# Nanobody design against a Bacteroides fragilis cupin domain-containing protein

Target, a cupin domain-containing protein from Bacteroides fragilis: MHNIIRELSEITAMPTVHGIGLKRVLLYSNETVSAITQIAVTQLRSGESVEMHIHKTMDEHYIFLEGEAIMFLNDEKHICKNGTYILVCSGTEHSLEALTDIKFITIGVAY

Starting nanobody, numbered sequentially along the chain: EVQLVESGGGVVQPGGSLRLSCVASRILSKDDVRAWYRQTPGNQRDWLATILNPDELLYADSVKGRFTVSRDNAKNTVYLQMNSLRPEDTALYYCRDLGPKYWGQGTLVTVSS

Modelled complex:
Amino acid sequence: MHNIIRELSEITAMPTVHGIGLKRVLLYSNETVSAITQIAVTQLRSGESVEMHIHKTMDEHYIFLEGEAIMFLNDEKHICKNGTYILVCSGTEHSLEALTDIKFITIGVAY
Amino acid sequence: EVQLVESGGGVVQPGGSLRLSCVASRILSKDDVRAWYRQTPGNQRDWLATILNPDELLYADSVKGRFTVSRDNAKNTVYLQMNSLRPEDTALYYCRDLGPKYWGQGTLVTVSS
């Protein structure tokens, strides 16, 4: 078992897979034997969004740190602000709309 | 194709009021979510207010207490009532539908003496 220590400020922000927003990955799946697929910090600018999508083989944990957003979960709408935690279960359609600039942590966990 | 049309902008003195309207060309999904943004030259759009449901309203701290968002479903229209206007409220004001992610073309508000 190997300890990993990283400073978020030293991680290069990269465009997300969708080209929207900037992501700093703290942990990749190949760096752990746990079911964690990724731990990352993502930033979106006001008016940016993550398109509706589904993860069929993992849960996603969202921890909102800054700003305000609306998360759409299937047919539901939820306000996201500093301190909001959302577990997105596998099979749930979800999208995220940034009202302000936002920053949040995501943790992916595979089945 | 959906179009959002903002109107009601104009020139007003500090302390004045304006009411902006945002009309959608078609009824979108039920419980559509509309938001107001504004933009000054050289800057990003700033979020101002969102109406999620008939009684669920969100406001940016910068406008809370001065701006009020409301909806008239029969007219497919969302309003932004702006009171106690200040010179820093001068901007191009945009309406956005958060479901299908459409933007309007904007309506100009100028606050100057």
């Amino acid at each position: 078992m190997h300890n990993i220590i990283r400073e978020l400020s030293e991680i290069t922000a990269m465009p997300t897979v969708h080209g929207i927003g900037l992501k700093r990955v703290l942990l990749y799946s190949n760096e752990t034997v746990s079911a964690i697929t990724q731990i990352a910090v993502t930033q979106l600018r006001s008016g940016e969004s993550v398109e509706m999508h589904i993860h069929k083989t993992m849960d996603e944990h969202y921890i909102f740190l800054e700003g305000e957003a609306i998360m759409f979960l299937n047919d539901e709408k939820h306000i996201c602000k500093n301190g909001t935690y959302i577990l997105v279960c596998s099979g749930t359609e979800h999208s995220l709309e940034a009202l302000t600039d936002i920053k949040f942590i995501t943790i992916g966990v595979a089945y | 194709e959906v179009q959002l049309v903002e109107s009601g902008g104009g020139v007003v003195q500090p302390g004045g009021s304006l009411r902006l309207s945002c009309v959608a060309s078609r009824i979108l999904s039920k419980d559509d979510v509309r938001a107001w943004y504004r933009q000054t030259p050289g800057n990003q759009r700033d979020w101002l207010a969102t109406i999620l449901n008939p009684d669920e309203l969100l406001y940016a701290d910068s406008v809370k207490g001065r701006f009020t968002v409301s909806r008239d479903n029969a007219k497919n229209t969302v309003y932004l009532q702006m009171n106690s206007l200040r010179p820093e409220d001068t901007a191009l004001y945009y309406c956005r539908d958060l479901g299908p992610k459409y933007w309007g073309q904007g309506t100009l508000v100028t606050v100057s003496s």

All structures and effects on binding described here are computational predictions, not measurements.

Design 1. The starting nanobody is the reference, and the edit is Leu58 to Arg, in CDR2. Leu58 packs against the target's Ile79. The edit is predicted to destabilize the complex severely, and the reference stays. The variant cannot be placed reliably on the target, so its contacts are unknown. A likely reason is that a charged guanidinium group is a poor partner for the hydrocarbon side chain of Ile79.

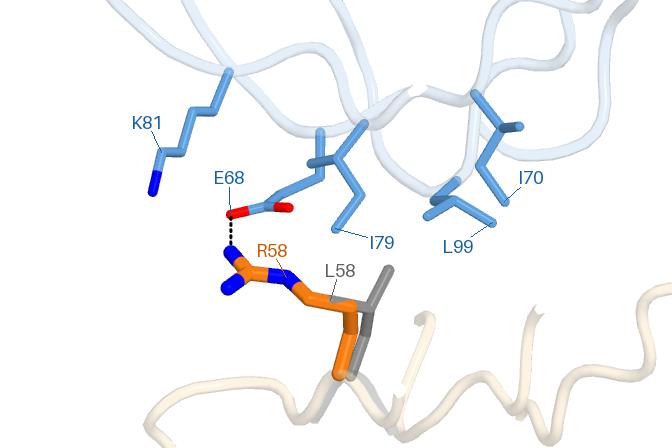
Leu58 to Arg near the target's Glu68, Ile79 and Leu99, with the old side chain in gray, the new one in orange and target residues in blue. The close-ups each come from a single predicted structure, whose polar contacts are dashed; a bond that most other predictions lack is treated as absent in the text.

Design 2. The edit is Thr50 to Trp, in CDR2, where the threonine only grazes the target's Leu99. Against the reference, the variant's predicted binding is much worse, and Thr50 is kept. No dependable binding arrangement emerges. The small polar side chain may have a role that its slight contact does not reveal and that a bulky indole cannot fill.

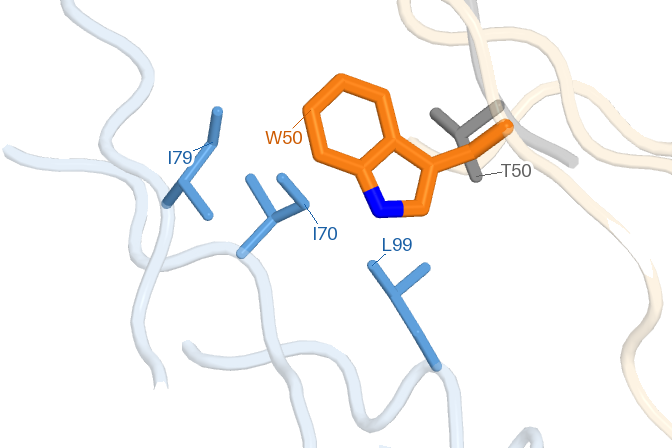
Thr50 to Trp, shown with the target's Ile70, Ile79 and Leu99.

Design 3. The edit is Leu52 to Thr, also in CDR2. Leu52 lies against the target's Ile70, Lys77 and Ile79, and its backbone hydrogen-bonds to Lys77. The computed verdict is greatly reduced binding, so the edit is dropped. The variant's position on the target is uncertain. Threonine is shorter and more polar than leucine, and probably covers the two isoleucines poorly.

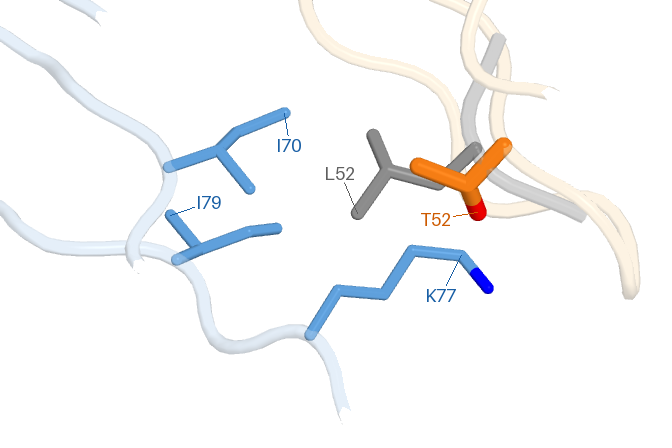
Leu52 to Thr beside the target's Ile70, Lys77 and Ile79.

Design 4. The edit is Glu56 to Leu, at a CDR2 residue that rests on the target's Ile79. The predicted effect on binding is unfavorable, and the reference is unchanged. There is no trustworthy model of the new complex. Leucine would seem a natural neighbor for isoleucine, so the old contact does not explain the result. The carboxylate may help the loop keep its shape or its exposure to water.

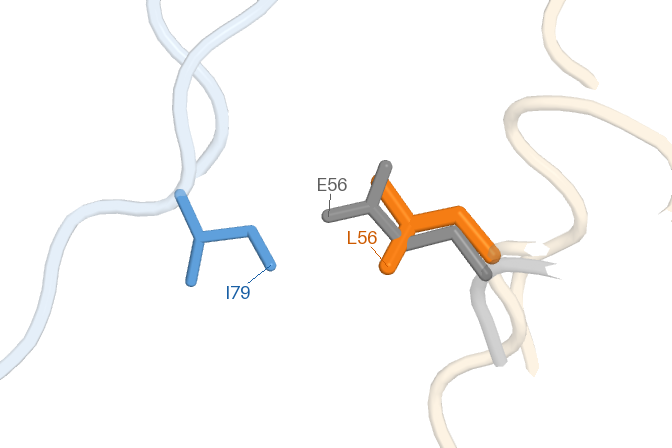
Glu56 to Leu next to the target's Ile79.

Design 5. The edit is Leu52 to Val, replacing the side chain that covers the target's Ile70, Lys77 and Ile79. The nanobody is expected to bind less tightly, and Leu52 stays. Again no well-defined complex results, though the penalty is smaller than with threonine. Valine has threonine's shape without its hydroxyl, so the pair suggests that this position needs both reach and nonpolar character.

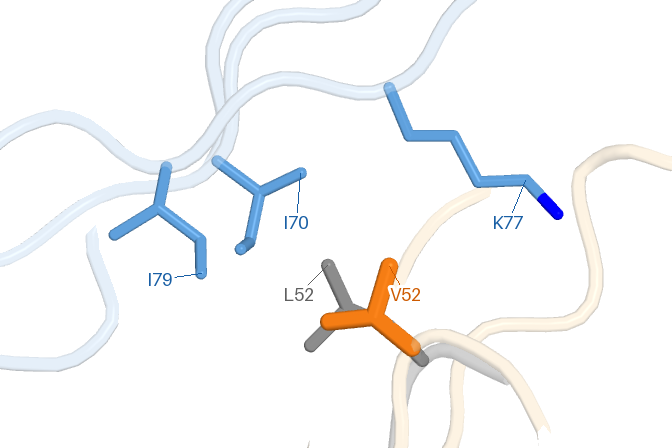
Leu52 to Val, with the target's Ile70, Lys77 and Ile79.

Design 6. The edit is Thr50 to Ile, at the residue in marginal contact with the target's Leu99. The edit strongly destabilizes the modelled complex and is discarded. How the variant would sit is unresolved. Isoleucine keeps threonine's branching and is far smaller than tryptophan, yet fares similarly. Both replacements remove the hydroxyl, which may be what matters.

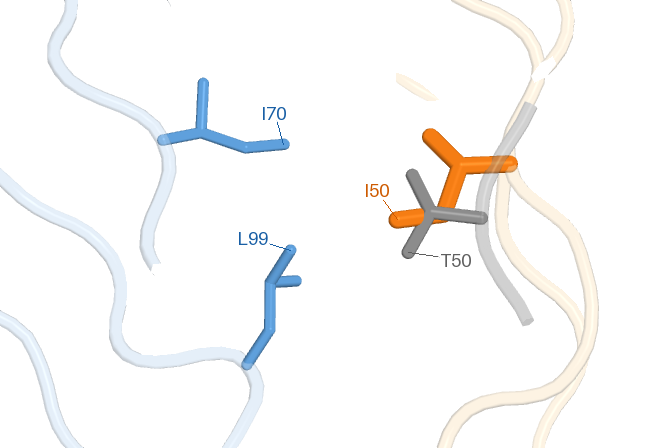
Thr50 to Ile near the target's Ile70 and Leu99.

Design 7. The edit is Leu58 to Tyr, placing a phenol where leucine meets the target's Ile79. The variant's computed binding is about equivalent to that of the reference, which is retained. The nanobody shifts on the target, and Tyr58 hydrogen-bonds to Glu68 and packs against Glu68, Leu99 and Thr100. The binder's Val33 moves from the target's Phe72 to Ile70, and its Trp47 gains contact with Ser46 and Gly47. Hydrogen bonds from the binder's Tyr37 to the Ala98 backbone and from its Gln44 to Asp101 are lost. The gains and losses appear to cancel.

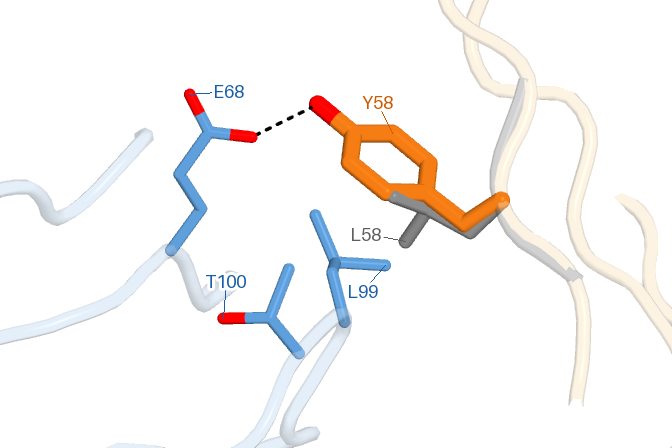
Leu58 to Tyr with the target's Glu68, Leu99 and Thr100, the old binder being overlaid on the new pose.

Design 8. The edit is Leu98 to Lys, in CDR3, where the leucine packs against the target's Glu97. The predicted verdict is reduced binding, and Leu98 is kept. The variant has no reliable placement, so there is no evidence of a salt bridge to Glu97. The binder's Arg96 already pairs with that glutamate, and a second positive charge may be worth less than leucine's nonpolar packing.

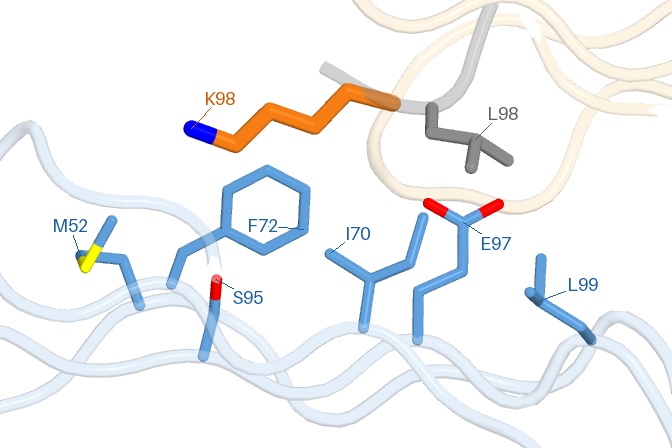
Leu98 to Lys among the target's Ile70, Phe72 and Glu97.

Design 9. The edit is Leu58 to Phe, again changing the side chain that touches the target's Ile79. The effect on the interaction is computed to be unfavorable, and the reference stands. The model does not settle on a convincing complex. Phenylalanine lacks the hydroxyl that lets tyrosine hydrogen-bond to the target's Glu68, so a rigid ring may be tolerable here only with that compensation.

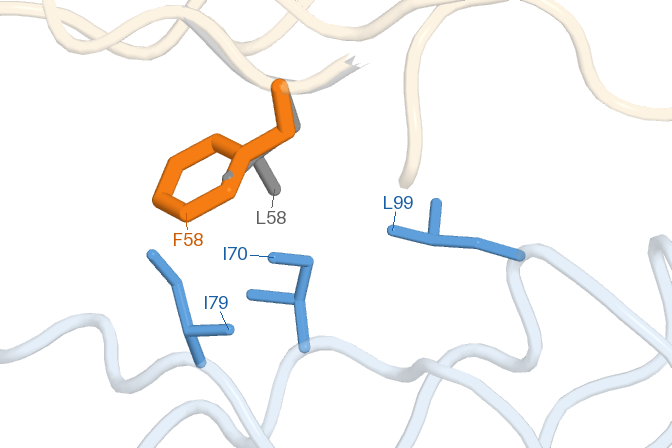
Leu58 to Phe near the target's Ile70, Ile79 and Leu99, with the variant overlaid on the earlier design's pose.

Design 10. The edit is Asn53 to Ser, in CDR2. Asn53 hydrogen-bonds to the target's Lys77. The nanobody is expected to bind about as tightly as before, and the edit is not carried forward. Ser53 makes no lasting contact with the target, while the binder's Leu98 picks up packing against Phe72. Either the lost hydrogen bond contributes little or the new packing offsets it.

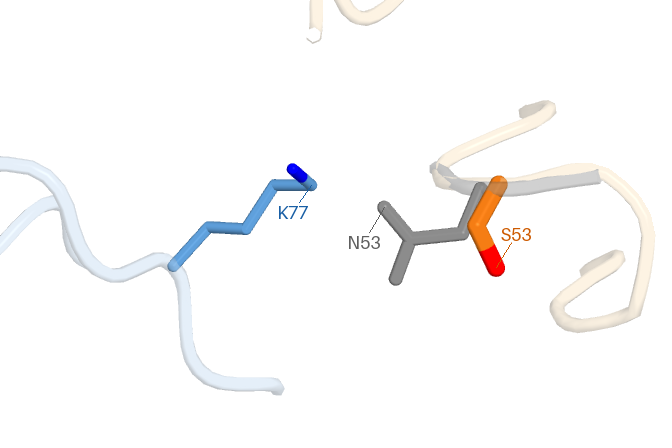
Asn53 to Ser beside the target's Lys77.

Design 11. The edit is Arg34 to Met, at a CDR1 residue with no consistent target contact. The edit is predicted to stabilize the complex greatly, and this design becomes the reference. Met34 does not engage the target either. Elsewhere, the binder's Trp47 gains a backbone hydrogen bond to Ser46, its Arg96 loses a hydrogen bond to the Gly47 backbone, and its Lys101 loses a salt bridge to Glu51. These changes do not account for so large a gain. This position usually points into a nanobody's core, where methionine is common, so better internal packing may steady the binding loops.

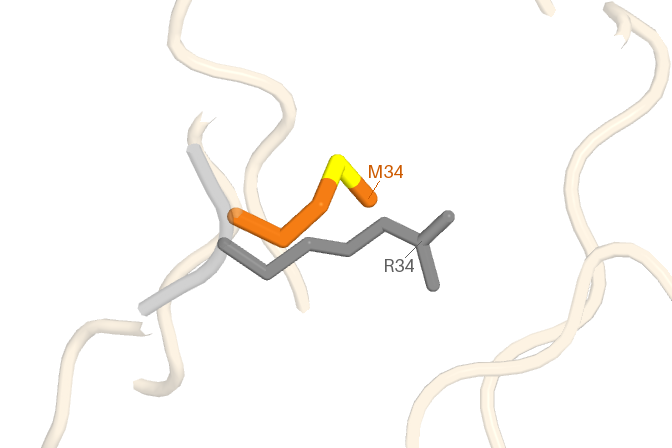
Arg34 to Met, with no target residue close enough to be drawn.

Design 12. The edit is Lys101 to Leu, in CDR3. In the Met34 reference, Lys101 packs against the target's Ser49 and forms a salt bridge with Glu97. The variant's predicted binding is worse, so Lys101 stays. Leu101 rests against the target's Glu51, and the binder's Arg96 regains its hydrogen bond to the Gly47 backbone. Neither seems to make up for the lost charge pair on this acidic stretch of the target.

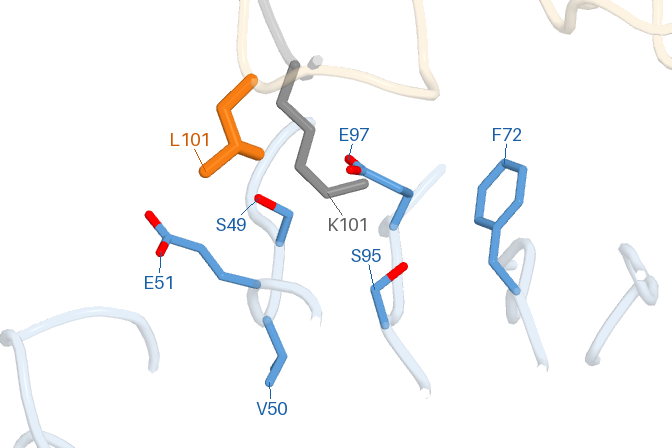
Lys101 to Leu, shown with the target's Ser49, Glu51 and Glu97.

Design 13. The edit is Thr50 to Val, now alongside Met34. Thr50 still only brushes the target's Leu99. The computed verdict is sharply reduced binding, and the edit is rejected. No credible complex is obtained. Valine is almost the same size as threonine, so bulk alone cannot explain the three results at this position. All three edits remove the hydroxyl, which may support the nanobody's own structure, although the target contacts cannot confirm this.

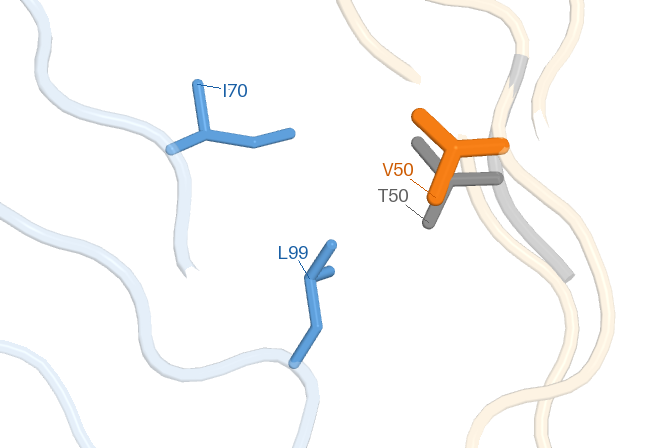
Thr50 to Val, with the target's Ile70 and Leu99.

Design 14. The edit is Leu52 to Phe, at the residue that packs against the target's Ile70, Lys77 and Ile79 and makes a backbone hydrogen bond to Lys77. The predicted effect on binding is favorable, and the design with Met34 and Phe52 becomes the reference. Phe52 keeps all these contacts and also reaches the target's His78, while the binder's Leu98 gains packing against Phe72. The broad ring probably covers more of this strand surface, consistent with the losses for the shorter valine and threonine.

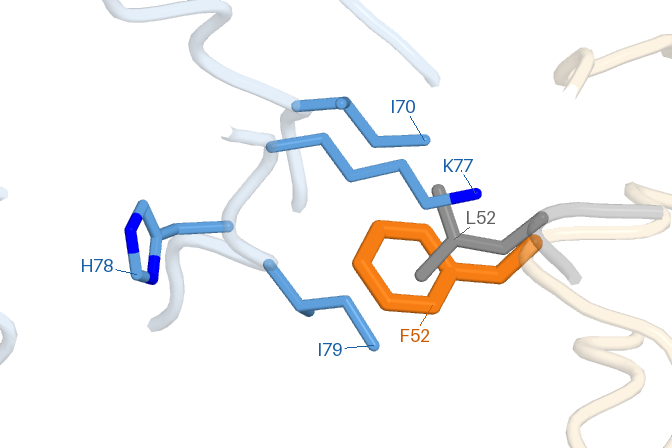
Leu52 to Phe alongside the target's Ile70, Lys77, His78 and Ile79.

Design 15. The edit is Leu58 to Met, where leucine continues to pack against the target's Ile79. The nanobody is expected to bind roughly as tightly as the reference, which keeps Leu58. Met58 holds the Ile79 contact and extends to the target's Leu99. A flexible, uncharged chain apparently fits where arginine and phenylalanine do not, but the extra contact brings no clear benefit.

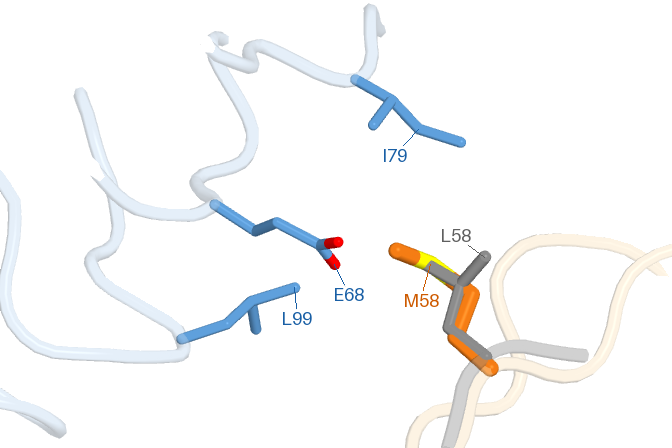
Leu58 to Met near the target's Glu68, Ile79 and Leu99.

Design 16. The edit is Gly99 to Asn, in CDR3, where the glycine makes only glancing contact with the target's Phe72. The edit is predicted to stabilize the complex, and this design becomes the reference. Asn99 packs against Phe72. The binder's Tyr37 also gains a hydrogen bond to Glu97, and its Leu98 gains packing against Ile70. The side chain likely fills space beside the aromatic ring, and replacing glycine may also stiffen the loop.

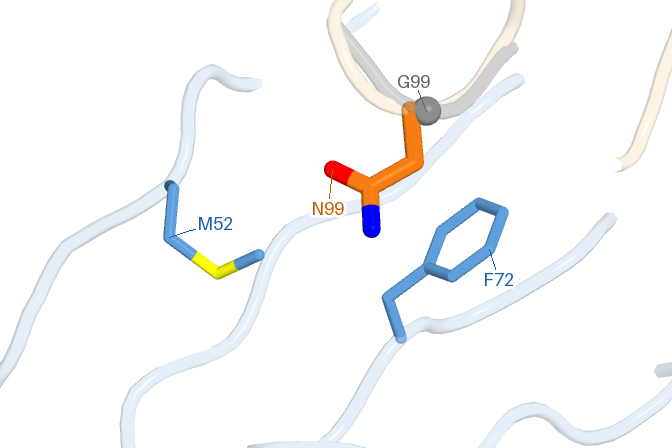
Gly99 to Asn, shown with the target's Met52 and Phe72.

The best design overall carries Arg34 to Met, Leu52 to Phe and Gly99 to Asn. Its interface is modelled with confidence, and its predicted binding is far better than that of the starting nanobody.

Final sequence: EVQLVESGGGVVQPGGSLRLSCVASRILSKDDVMAWYRQTPGNQRDWLATIFNPDELLYADSVKGRFTVSRDNAKNTVYLQMNSLRPEDTALYYCRDLNPKYWGQGTLVTVSS

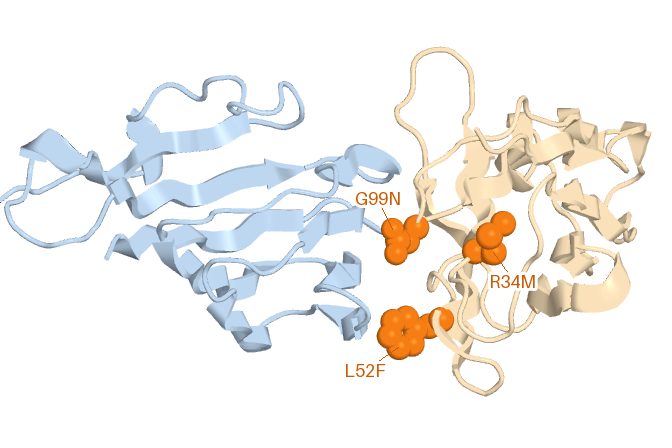
The whole final complex, with the target in pale blue, the binder in pale orange and the side chains that differ from the start as orange spheres.

The predictions favor a binder that covers the target's largely nonpolar patch of Ile70, Phe72 and Ile79. On the binder, that means a large hydrophobic side chain at 52, with Phe the best of those tried, Leu at 98 and Asn in preference to Gly at 99. Position 58 accepts Leu or Met, or Tyr with a shifted pose. Beside the patch, the target's Glu97 pairs with the binder's Arg96 and Lys101, and the predictions favor keeping the lysine. The binder's Asp31, Val33, Tyr37, Gln44, Arg45, Trp47 and Trp103 complete the modelled interface but, like Arg96, are untested.

Two binder positions matter despite little or no target contact: Met is strongly preferred to Arg at 34, and Thr to every replacement tried at 50. Asn53 can give way to Ser at little predicted cost. The predictions argue against short, branched side chains at 52, Arg or Phe at 58, Lys at 98, and leucine in place of the charged Glu56 or Lys101.